Interviewer: The target is a bacterial DUF1643 domain-containing protein: MSIVSRSAELSPCGKYRYLLTRTLADGAGTCVFVMLNPSTADHTVDDQTIRQCIGFAGAWRFRRVEVVNLFAWRATLPRDMLAAIDPVGPAGDDWLLRAARGGDRIVCAWGEHGRHRGRGDTVRRLLIDNGHQLHHLGLTKGHQQPRHPLYLARDTALQVWA

The starting binder is: FDGIDYEALSEEEYRRVVRRLERELWREFKRFLRKNGLSELLEGIDNLKQFQDSFLKLSEEERVEYLKDEEFYDFMLLVAFVNDRKAR

Predicted starting complex, target first:
Amino acid sequence: MSIVSRSAELSPCGKYRYLLTRTLADGAGTCVFVMLNPSTADHTVDDQTIRQCIGFAGAWRFRRVEVVNLFAWRATLPRDMLAAIDPVGPAGDDWLLRAARGGDRIVCAWGEHGRHRGRGDTVRRLLIDNGHQLHHLGLTKGHQQPRHPLYLARDTALQVWA
Amino acid sequence: FDGIDYEALSEEEYRRVVRRLERELWREFKRFLRKNGLSELLEGIDNLKQFQDSFLKLSEEERVEYLKDEEFYDFMLLVAFVNDRKAR
């Protein structure tokens, strides 16, 4: 996939990443991924998770890829996020709603840890109550959370989250 | 792990922290694999990079089966996380 632009929206203090954006050379529309928490990717650097999101969105022929998170806190490891005092961030819900309004497809992919503090349920309800249709790439066996995209085959079936 | 802001570290400090994370994760992951009867996944594998590469060569069906274990999946996400930082 050929990326023509990259950006990120951080809190003023830099501790939160509310949005990550990648624009592809081809395709149309915006695909929004709702993930657990920020990876190491920033406005210039992609990691394996972001590359996988771009791969799915490109295969679906989207031009713009946006990543938002249940928890916007920039932790080193996912389990460190579980220990944060305010992992959501003061603008977390606002950025989720902004991305959803601009998104042509919303893919939830935050994994089993989305159960933390009931945040997955809260965000799902928030987005549905605001009229948005959600999708996922399968549900986890434990607590039926939308699966993380890393390690999934590119042709993994996209499903509506009823 | 410490919740360190990697963007604030000097290059030398960053590499030292990443190597420490790699050693700790590899030790914990091997312990997990052995405890859960998955030691055969370690054959010919000496580090996290080799483990991830070997896992990606498995069939889709095999990968899906292993990833049903949420703790295994968490380890594999951490493996990718560390490997990405090492490649920096």
């Amino acid at each position: 996939m050929s990326i023509v632009s990259r950006s990120a929206e951080l809190s003023p203090c830099g501790k939160y990443r509310y949005l990550l954006t990648r624009t592809l050379a081809d395709g149309a529309g915006t695909c929004v991924f709702v993930m657990l928490n920020p990876s190491t990717a920033d406005h210039t650097v992609d990691d394996q998770t972001i590359r996988q999101c771009i791969g799915f969105a490109g295969a679906w022929r989207f031009r713009r890829v946006e990543v938002v998170n249940l928890f916007a806190w920039r932790a080193t490891l996912p389990r460190d996020m579980l220990a944060a005092i305010d992992p959501v961030g003061p603008a977390g819900d606002d950025w989720l709603l902004r991305a959803a309004r601009g998104g042509d497809r919303i893919v939830c992919a935050w994994g089993e840890h989305g159960r933390h503090r009931g945040r997955g349920d809260t965000v799902r309800r928030l987005l549905i109550d605001n009229g948005h249709q959600l999708h996922h790439l399968g549900l986890t066996k434990g607590h039926q959370q939308p699966r993380h995209p890393l390690y999934l085959a590119r042709d993994t079936a996209l499903q509506v989250w009823a | 792990f410490d919740g360190i802001d990697y963007e604030a570290l000097s290059e030398e400090e960053y590499r030292r922290v990443v190597r420490r994370l790699e050693r700790e994760l590899w030790r914990e992951f091997k312990r997990f694999l052995r405890k859960n009867g998955l030691s055969e996944l370690l054959e010919g594998i000496d580090n996290l990079k080799q483990f991830q590469d070997s896992f990606l060569k498995l069939s889709e069906e095999e990968r899906v089966e292993y990833l049903k274990d949420e703790e295994f999946y968490d380890f594999m996400l951490l493996v990718a996380f560390v490997n990405d930082r090492k490649a920096r």

All structures and outcomes here are computed predictions, not laboratory measurements.

How does the binder mutation Glu28→Trp affect the favourability of binding?

Designer: It is predicted to go down. Glu28, in the binder's helix 1, makes no lasting contact with the target, yet with tryptophan there the binder cannot be placed reliably. The contacts don't explain the loss.

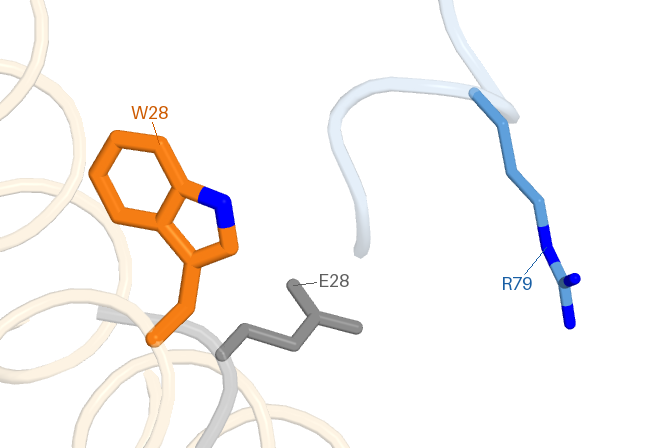
Binder Glu28→Trp with target Arg79, showing the old side chain in gray, the new one in orange and the target residue in blue. Only one of the repeated predictions is pictured each time, with dashes for its possible hydrogen bonds; a bond that most other predictions lack is treated as absent in the text.

Interviewer: Is the Glu28→Phe mutant better, worse or the same as the running best?

Designer: Worse, in the prediction, and again the binding arrangement is uncertain. Both aromatic replacements remove a charge and add hydrophobic bulk, so glutamate may help indirectly, perhaps by suiting the binder's own fold.

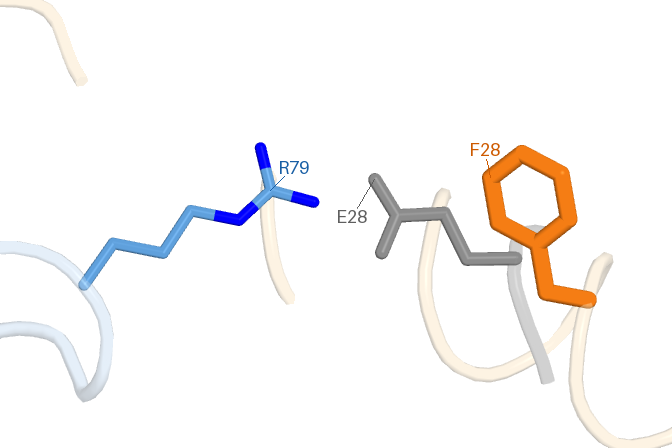
Binder Glu28→Phe, shown with target Arg79.

Interviewer: Does Glu70→Lys favour or disfavour binding?

Designer: It strongly disfavours predicted binding. Glu70, in the binder's helix 5, hydrogen-bonds to the backbone of target Gly142 and rests against target Glu112, a like charge. Lysine might seem a natural partner for that glutamate, but the mutant has no dependable placement. Target Lys141 is also nearby and may make a positive charge unwelcome.

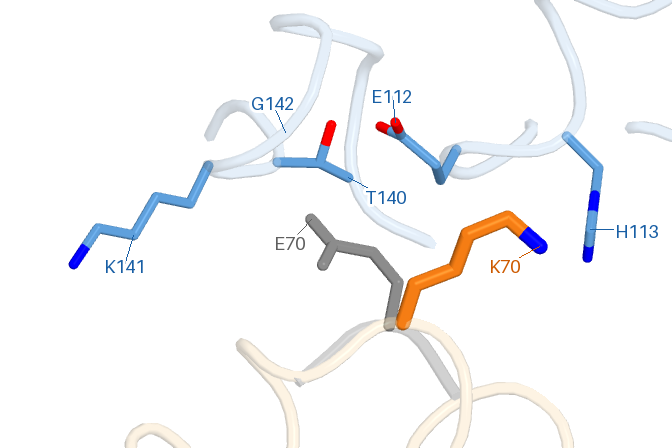
Binder Glu70→Lys, overlaid on the earlier pose, with target Glu112, Lys141 and Gly142.

Interviewer: Does the Tyr6→His mutant bind less or more avidly than the running best?

Designer: Less avidly, as modelled. The binder's Tyr6 lies in a loop against target Thr76, and with histidine the complex is poorly defined. The smaller, more polar ring may support that loop less well.

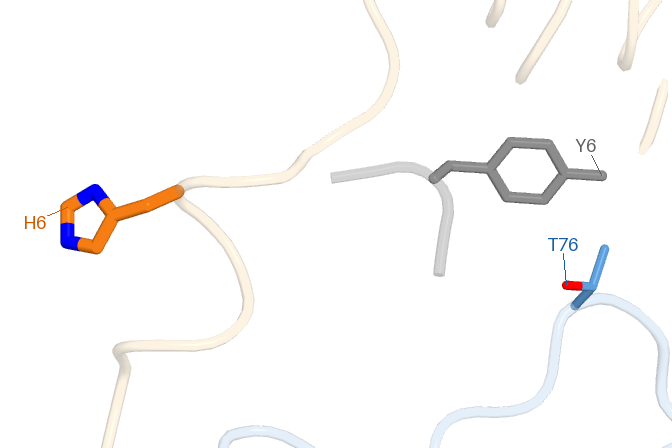
Binder Tyr6→His, overlaid on the earlier pose, with target Thr76.

Interviewer: Would you estimate that Phe55→Pro improves, impairs or maintains binding?

Designer: It is predicted to impair it severely. Phe55, in the binder's helix 3, leans on target Tyr151, and the mutant finds no convincing position on the target. Proline removes the aromatic ring and lacks the backbone NH a helix needs, so either change could be responsible. The starting design remains the running best.

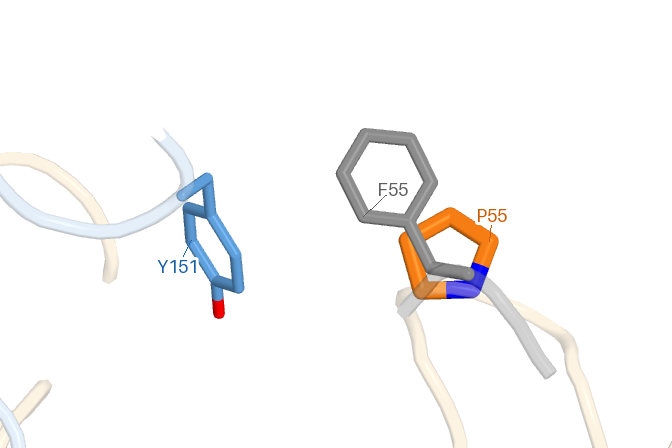
Binder Phe55→Pro, overlaid on the earlier pose, with target Tyr151.

Interviewer: Does Tyr73→Met strengthen the binder's hold?

Designer: Yes, predicted binding is far stronger. In helix 5, the binder's Tyr73 hydrogen-bonds to the backbone of target His148 and Leu150 and touches target Tyr151. Methionine instead sits against His148, and the binder shifts. Binder Glu60 gains a hydrogen bond to target Thr156, while binder Asp2 approaches the like charge of target Asp80. Binder Glu70 and Phe81 let go of target Gly142 and Leu77, respectively. A slimmer, flexible side chain may allow a better overall fit, worth more than the lost hydrogen bonds. Met73 is carried forward.

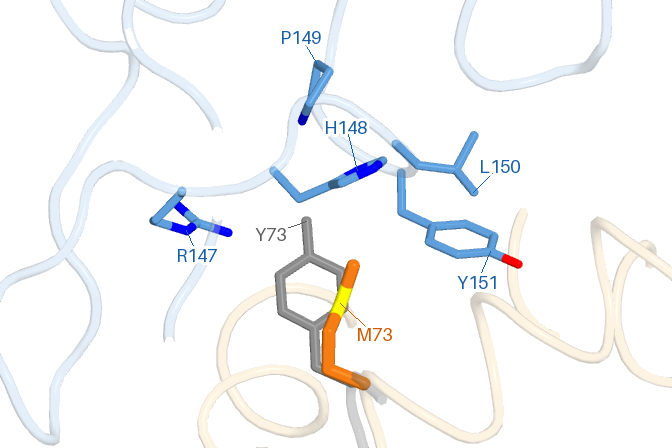
Binder Tyr73→Met beside the target stretch from Arg147 to Tyr151.

Interviewer: What does Glu7→Asp do to the favourability of binding?

Designer: It is essentially unaffected in the prediction. The binder's loop residue Glu7 forms a salt bridge with target Arg74 but lies near the negative target Asp42. The shorter aspartate keeps the bridge and avoids that like charge, with no evident benefit. Glu7 stays.

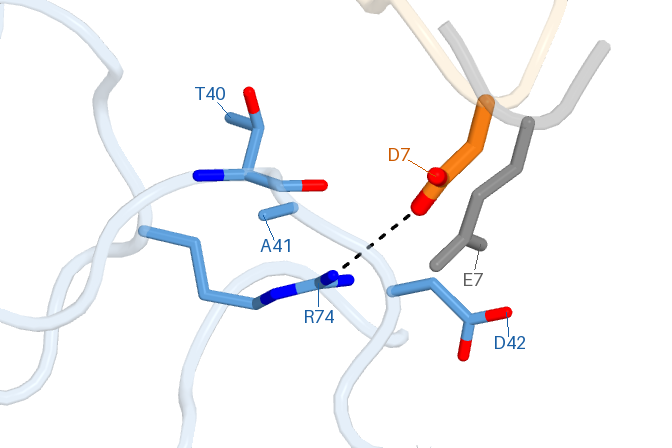
Binder Glu7→Asp with target Asp42 and Arg74.

Interviewer: How does the Asp74→Asn mutant compare with the running best?

Designer: It is predicted to be worse. Asp74, in the binder's helix 5, hydrogen-bonds to target His113, which asparagine only grazes. The two side chains are similar in size, so the carboxylate is probably the better partner for this histidine. A backbone hydrogen bond gained from binder Ile4 to target Thr76 doesn't compensate.

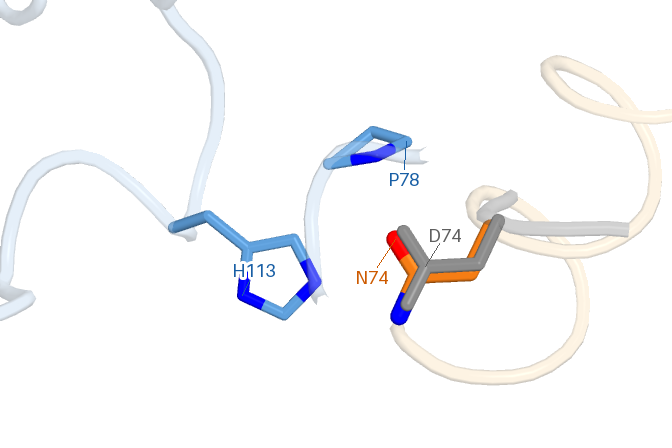
Binder Asp74→Asn with target Pro78 and His113.

Interviewer: And does Asp74→Tyr favour or disfavour binding?

Designer: It heavily disfavours modelled binding. The ring lies against target Pro78 and His113, but the hydrogen bond to His113 disappears, as does the one from binder Glu60 to target Thr156. Both replacements suggest that this position needs a specific polar interaction, which extra packing cannot replace.

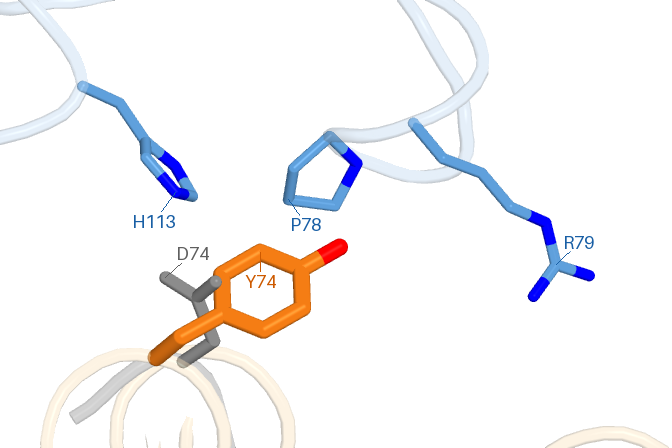
Binder Asp74→Tyr with target Pro78, Arg79 and His113.

Interviewer: Is the Ala80→Gln mutant a less or more avid binder?

Designer: Much less avid, by prediction. Ala80, in the binder's helix 5, hydrogen-bonds through its backbone to target Gln48. Glutamine instead presses against target Gln48 and Leu150. Binder Gln52 and Asp84 both lose hydrogen bonds to Gln48, and Asp84 loses its packing there too. The longer side chain appears to crowd a polar network.

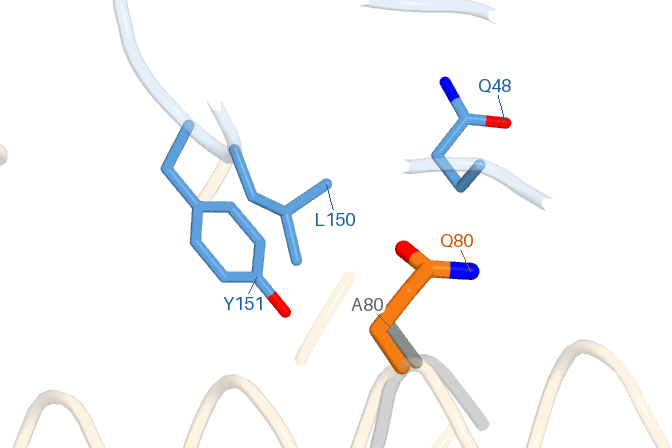
Binder Ala80→Gln with target Gln48, Leu150 and Tyr151.

Interviewer: Do you expect Arg20→Glu to improve, impair or maintain binding?

Designer: It is expected to maintain it. Neither side chain engages the target consistently from this spot in helix 1. Elsewhere, binder Asp5 gains a salt bridge with target Lys15, binder Phe81 meets target Leu77, and binder Glu7 is no longer close to target Asp42. These changes bring no clear advantage, so Arg20 stays.

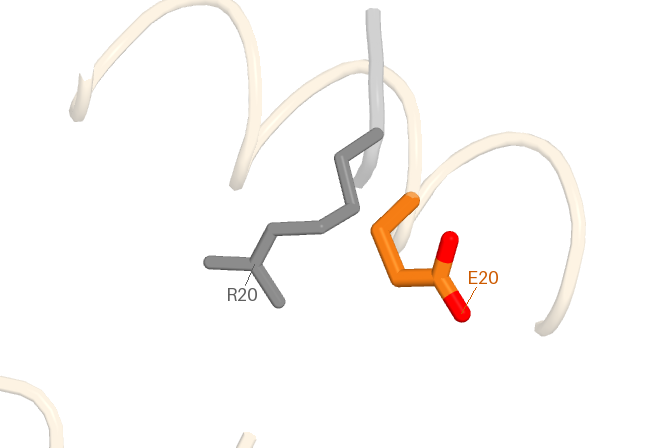
Binder Arg20→Glu, with no target residue near enough to be drawn.

Interviewer: Does Lys68→Asp tighten the hold on the target?

Designer: Yes, it strengthens predicted binding. Lys68, in the binder's helix 4, lies against target Lys141, another positive residue. Aspartate forms a salt bridge with target Arg147, hydrogen-bonds to the backbone of Lys141 and touches target Thr140. A short acid seems to complement this basic patch.

Binder Glu65 also gains a salt bridge with Lys141, binder Asp2 a hydrogen bond to target Thr76, and binder Asp74 contact with target Pro78. Binder Leu77 leaves target Leu150, and the close like-charge pairing of binder Asp84 with target Asp47 goes. Asp68 joins Met73 in the running best.

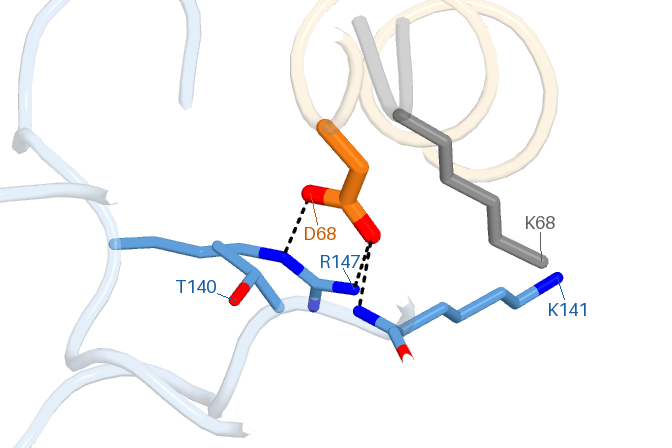
Binder Lys68→Asp with target Thr140, Lys141 and Arg147.

Interviewer: How does the favourability of binding respond to Ala80→Lys?

Designer: It goes down in the prediction. Lysine reaches target Asp47 for a salt bridge and contacts target Gln48, Thr49 and Leu150. However, alanine's backbone hydrogen bond to Gln48 is lost, along with one from binder Asp2 to the backbone of target Leu77. As with glutamine, size is the likely problem.

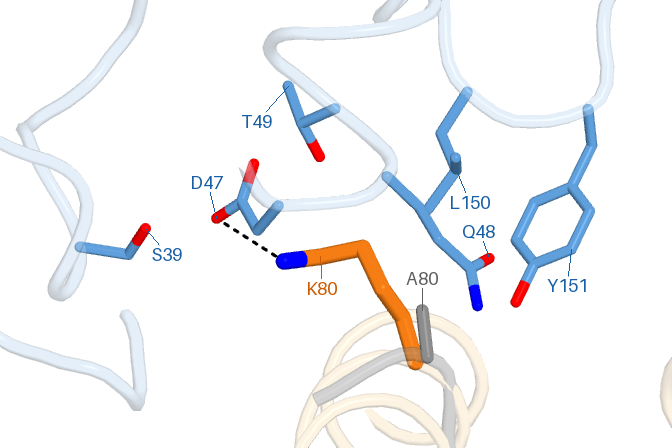
Binder Ala80→Lys with target Asp47, Gln48, Thr49 and Leu150.

Interviewer: Is the Leu56→Met mutant better, worse or the same as the running best?

Designer: About the same, as computed. From the binder's helix 3, either side chain rests on target Tyr151, suggesting that hydrophobic residues of similar size can do this job equally well. Leu56 stays.

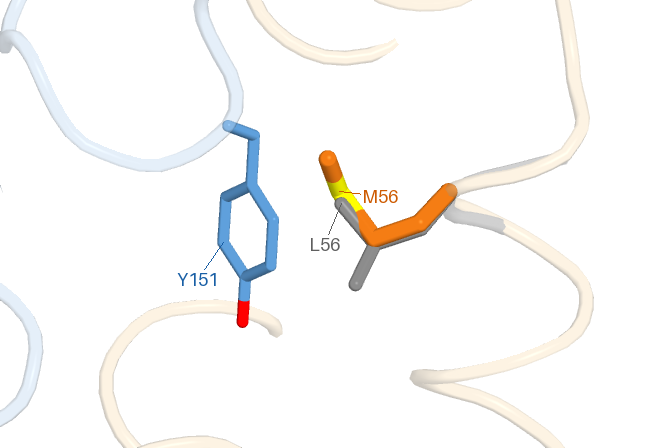
Binder Leu56→Met with target Tyr151.

Interviewer: Does Glu7→Tyr work for or against binding?

Designer: Neither, according to the prediction. In the running best, the binder's Glu7 sits near target Asp42 and no longer bridges to target Arg74. Tyrosine replaces the like-charge pairing with packing against Asp42, and binder Leu78 gains contact with target Thr76. With aspartate also making little difference, this loop position looks tolerant. Glu7 stays.

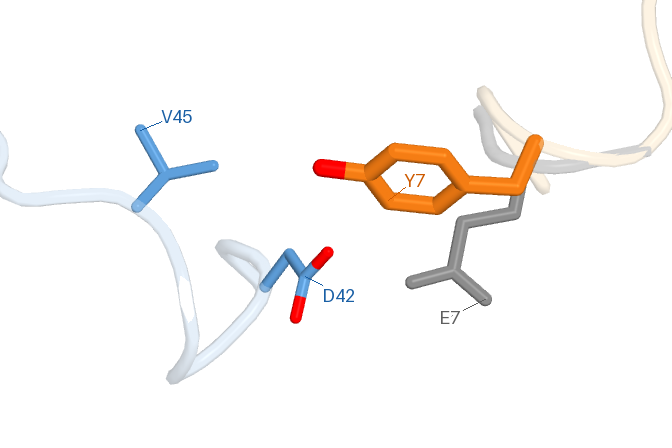
Binder Glu7→Tyr with target Asp42 and Val45.

Interviewer: Does the Met76→Phe mutant bind less or more avidly?

Designer: Less avidly, as modelled. Met76, in the binder's helix 5, nestles against target Tyr151 and hydrogen-bonds to it through its own backbone. Phenylalanine keeps only the packing. Binder Phe55 also loses touch with Tyr151, and binder Asp2 loses its hydrogen bond to the backbone of target Leu77. The rigid ring may disturb how its neighbours fit around the tyrosine.

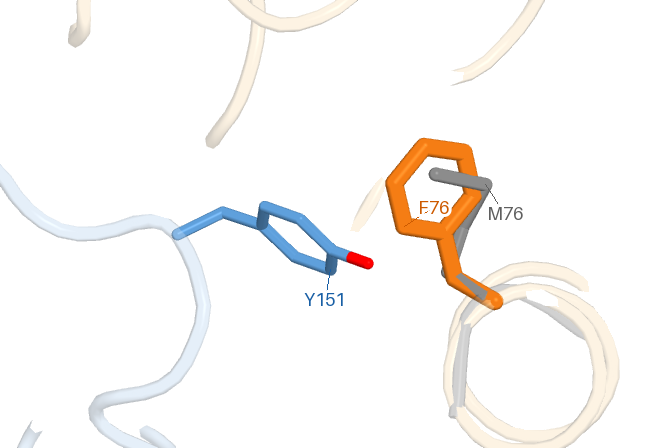
Binder Met76→Phe with target Tyr151.

Interviewer: What is your estimate for Asp68→Leu: improved, impaired or maintained binding?

Designer: Greatly impaired, in the prediction. Leucine merely brushes target Lys141 and Arg147, without aspartate's salt bridge or hydrogen bond. Binder Asp2 also loses contact with target Ala75 and hydrogen bonding to target Thr76. Binder Glu7 regains its bridge to target Arg74, while binder Asp84 again nears the charge of target Asp47. Since lysine and leucine both trail aspartate, the benefit probably comes from the acid itself, beyond simply removing a positive charge.

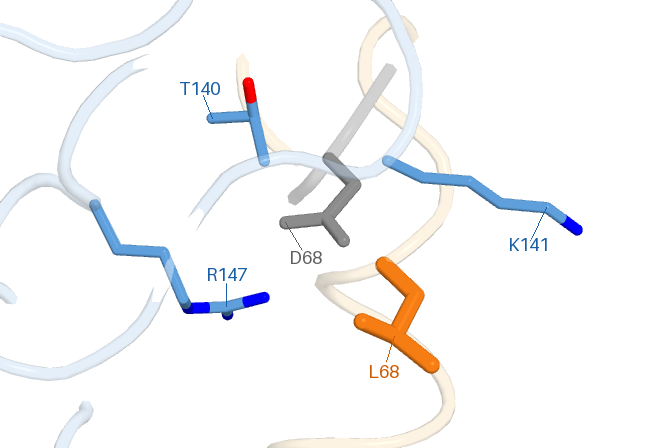
Binder Asp68→Leu with target Thr140, Lys141 and Arg147.

Interviewer: Does Glu65→Gln strengthen the binder's grip?

Designer: No, predicted binding stays roughly where it is. Glu65, in the binder's helix 4, forms a salt bridge with target Lys141, whereas glutamine has no persistent partner. That bridge seems dispensable, perhaps because pairing long, flexible side chains gains little over leaving them in water. Glu65 stays.

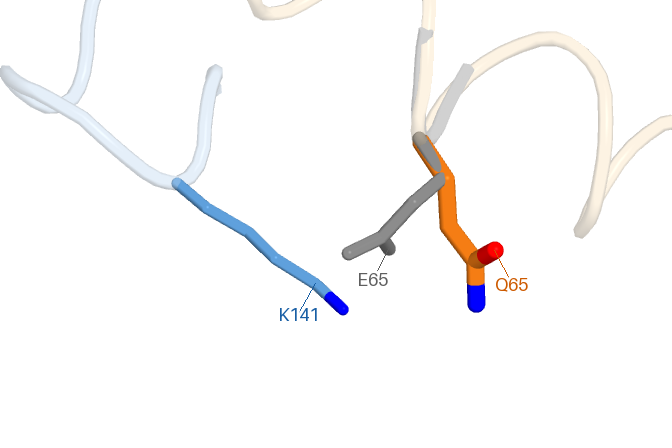
Binder Glu65→Gln with target Lys141.

Interviewer: Which design ranks best overall?

Designer: The one carrying Tyr73→Met and Lys68→Asp, which is predicted to bind far better than the start and has a confidently modelled interface: FDGIDYEALSEEEYRRVVRRLERELWREFKRFLRKNGLSELLEGIDNLKQFQDSFLKLSEEERVEYLDDEEFMDFMLLVAFVNDRKAR

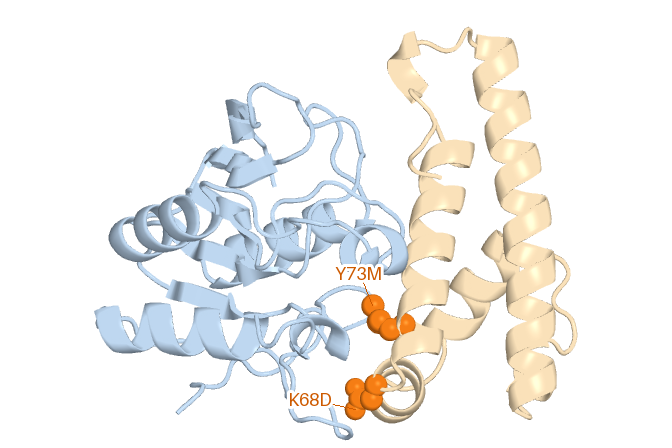
The final complex, with the target pale blue, the binder pale orange, and the changed side chains, Asp68 and Met73, as orange spheres.

Interviewer: What does this target want from a binder?

Designer: The predictions favour an interface built on the binder's helix 5, supported by helices 3 and 4. They prefer flexible methionine to tyrosine at binder position 73, against target His148. They also favour short acids at 68, facing target Arg147 and the Lys141 backbone, and at 74, facing target His113.

Around target Tyr151, they favour hydrophobic packing from binder Phe55, Leu67 and Met76, with leucine or methionine at 56. At binder position 80, a small alanine appears to leave room for binder Gln52 and Asp84 to hydrogen-bond to target Gln48. Binder positions 7, 20 and 65 tolerate the mutations tried.

In the binder, the predictions argue against long side chains at 80, phenylalanine at 76 and giving up the acid at 68 or 74. With less structural certainty, they also disfavour proline at 55, lysine at 70, histidine at 6 and aromatic residues at 28. Throughout, a side chain's fit with its neighbours seems to matter more than simply adding contacts.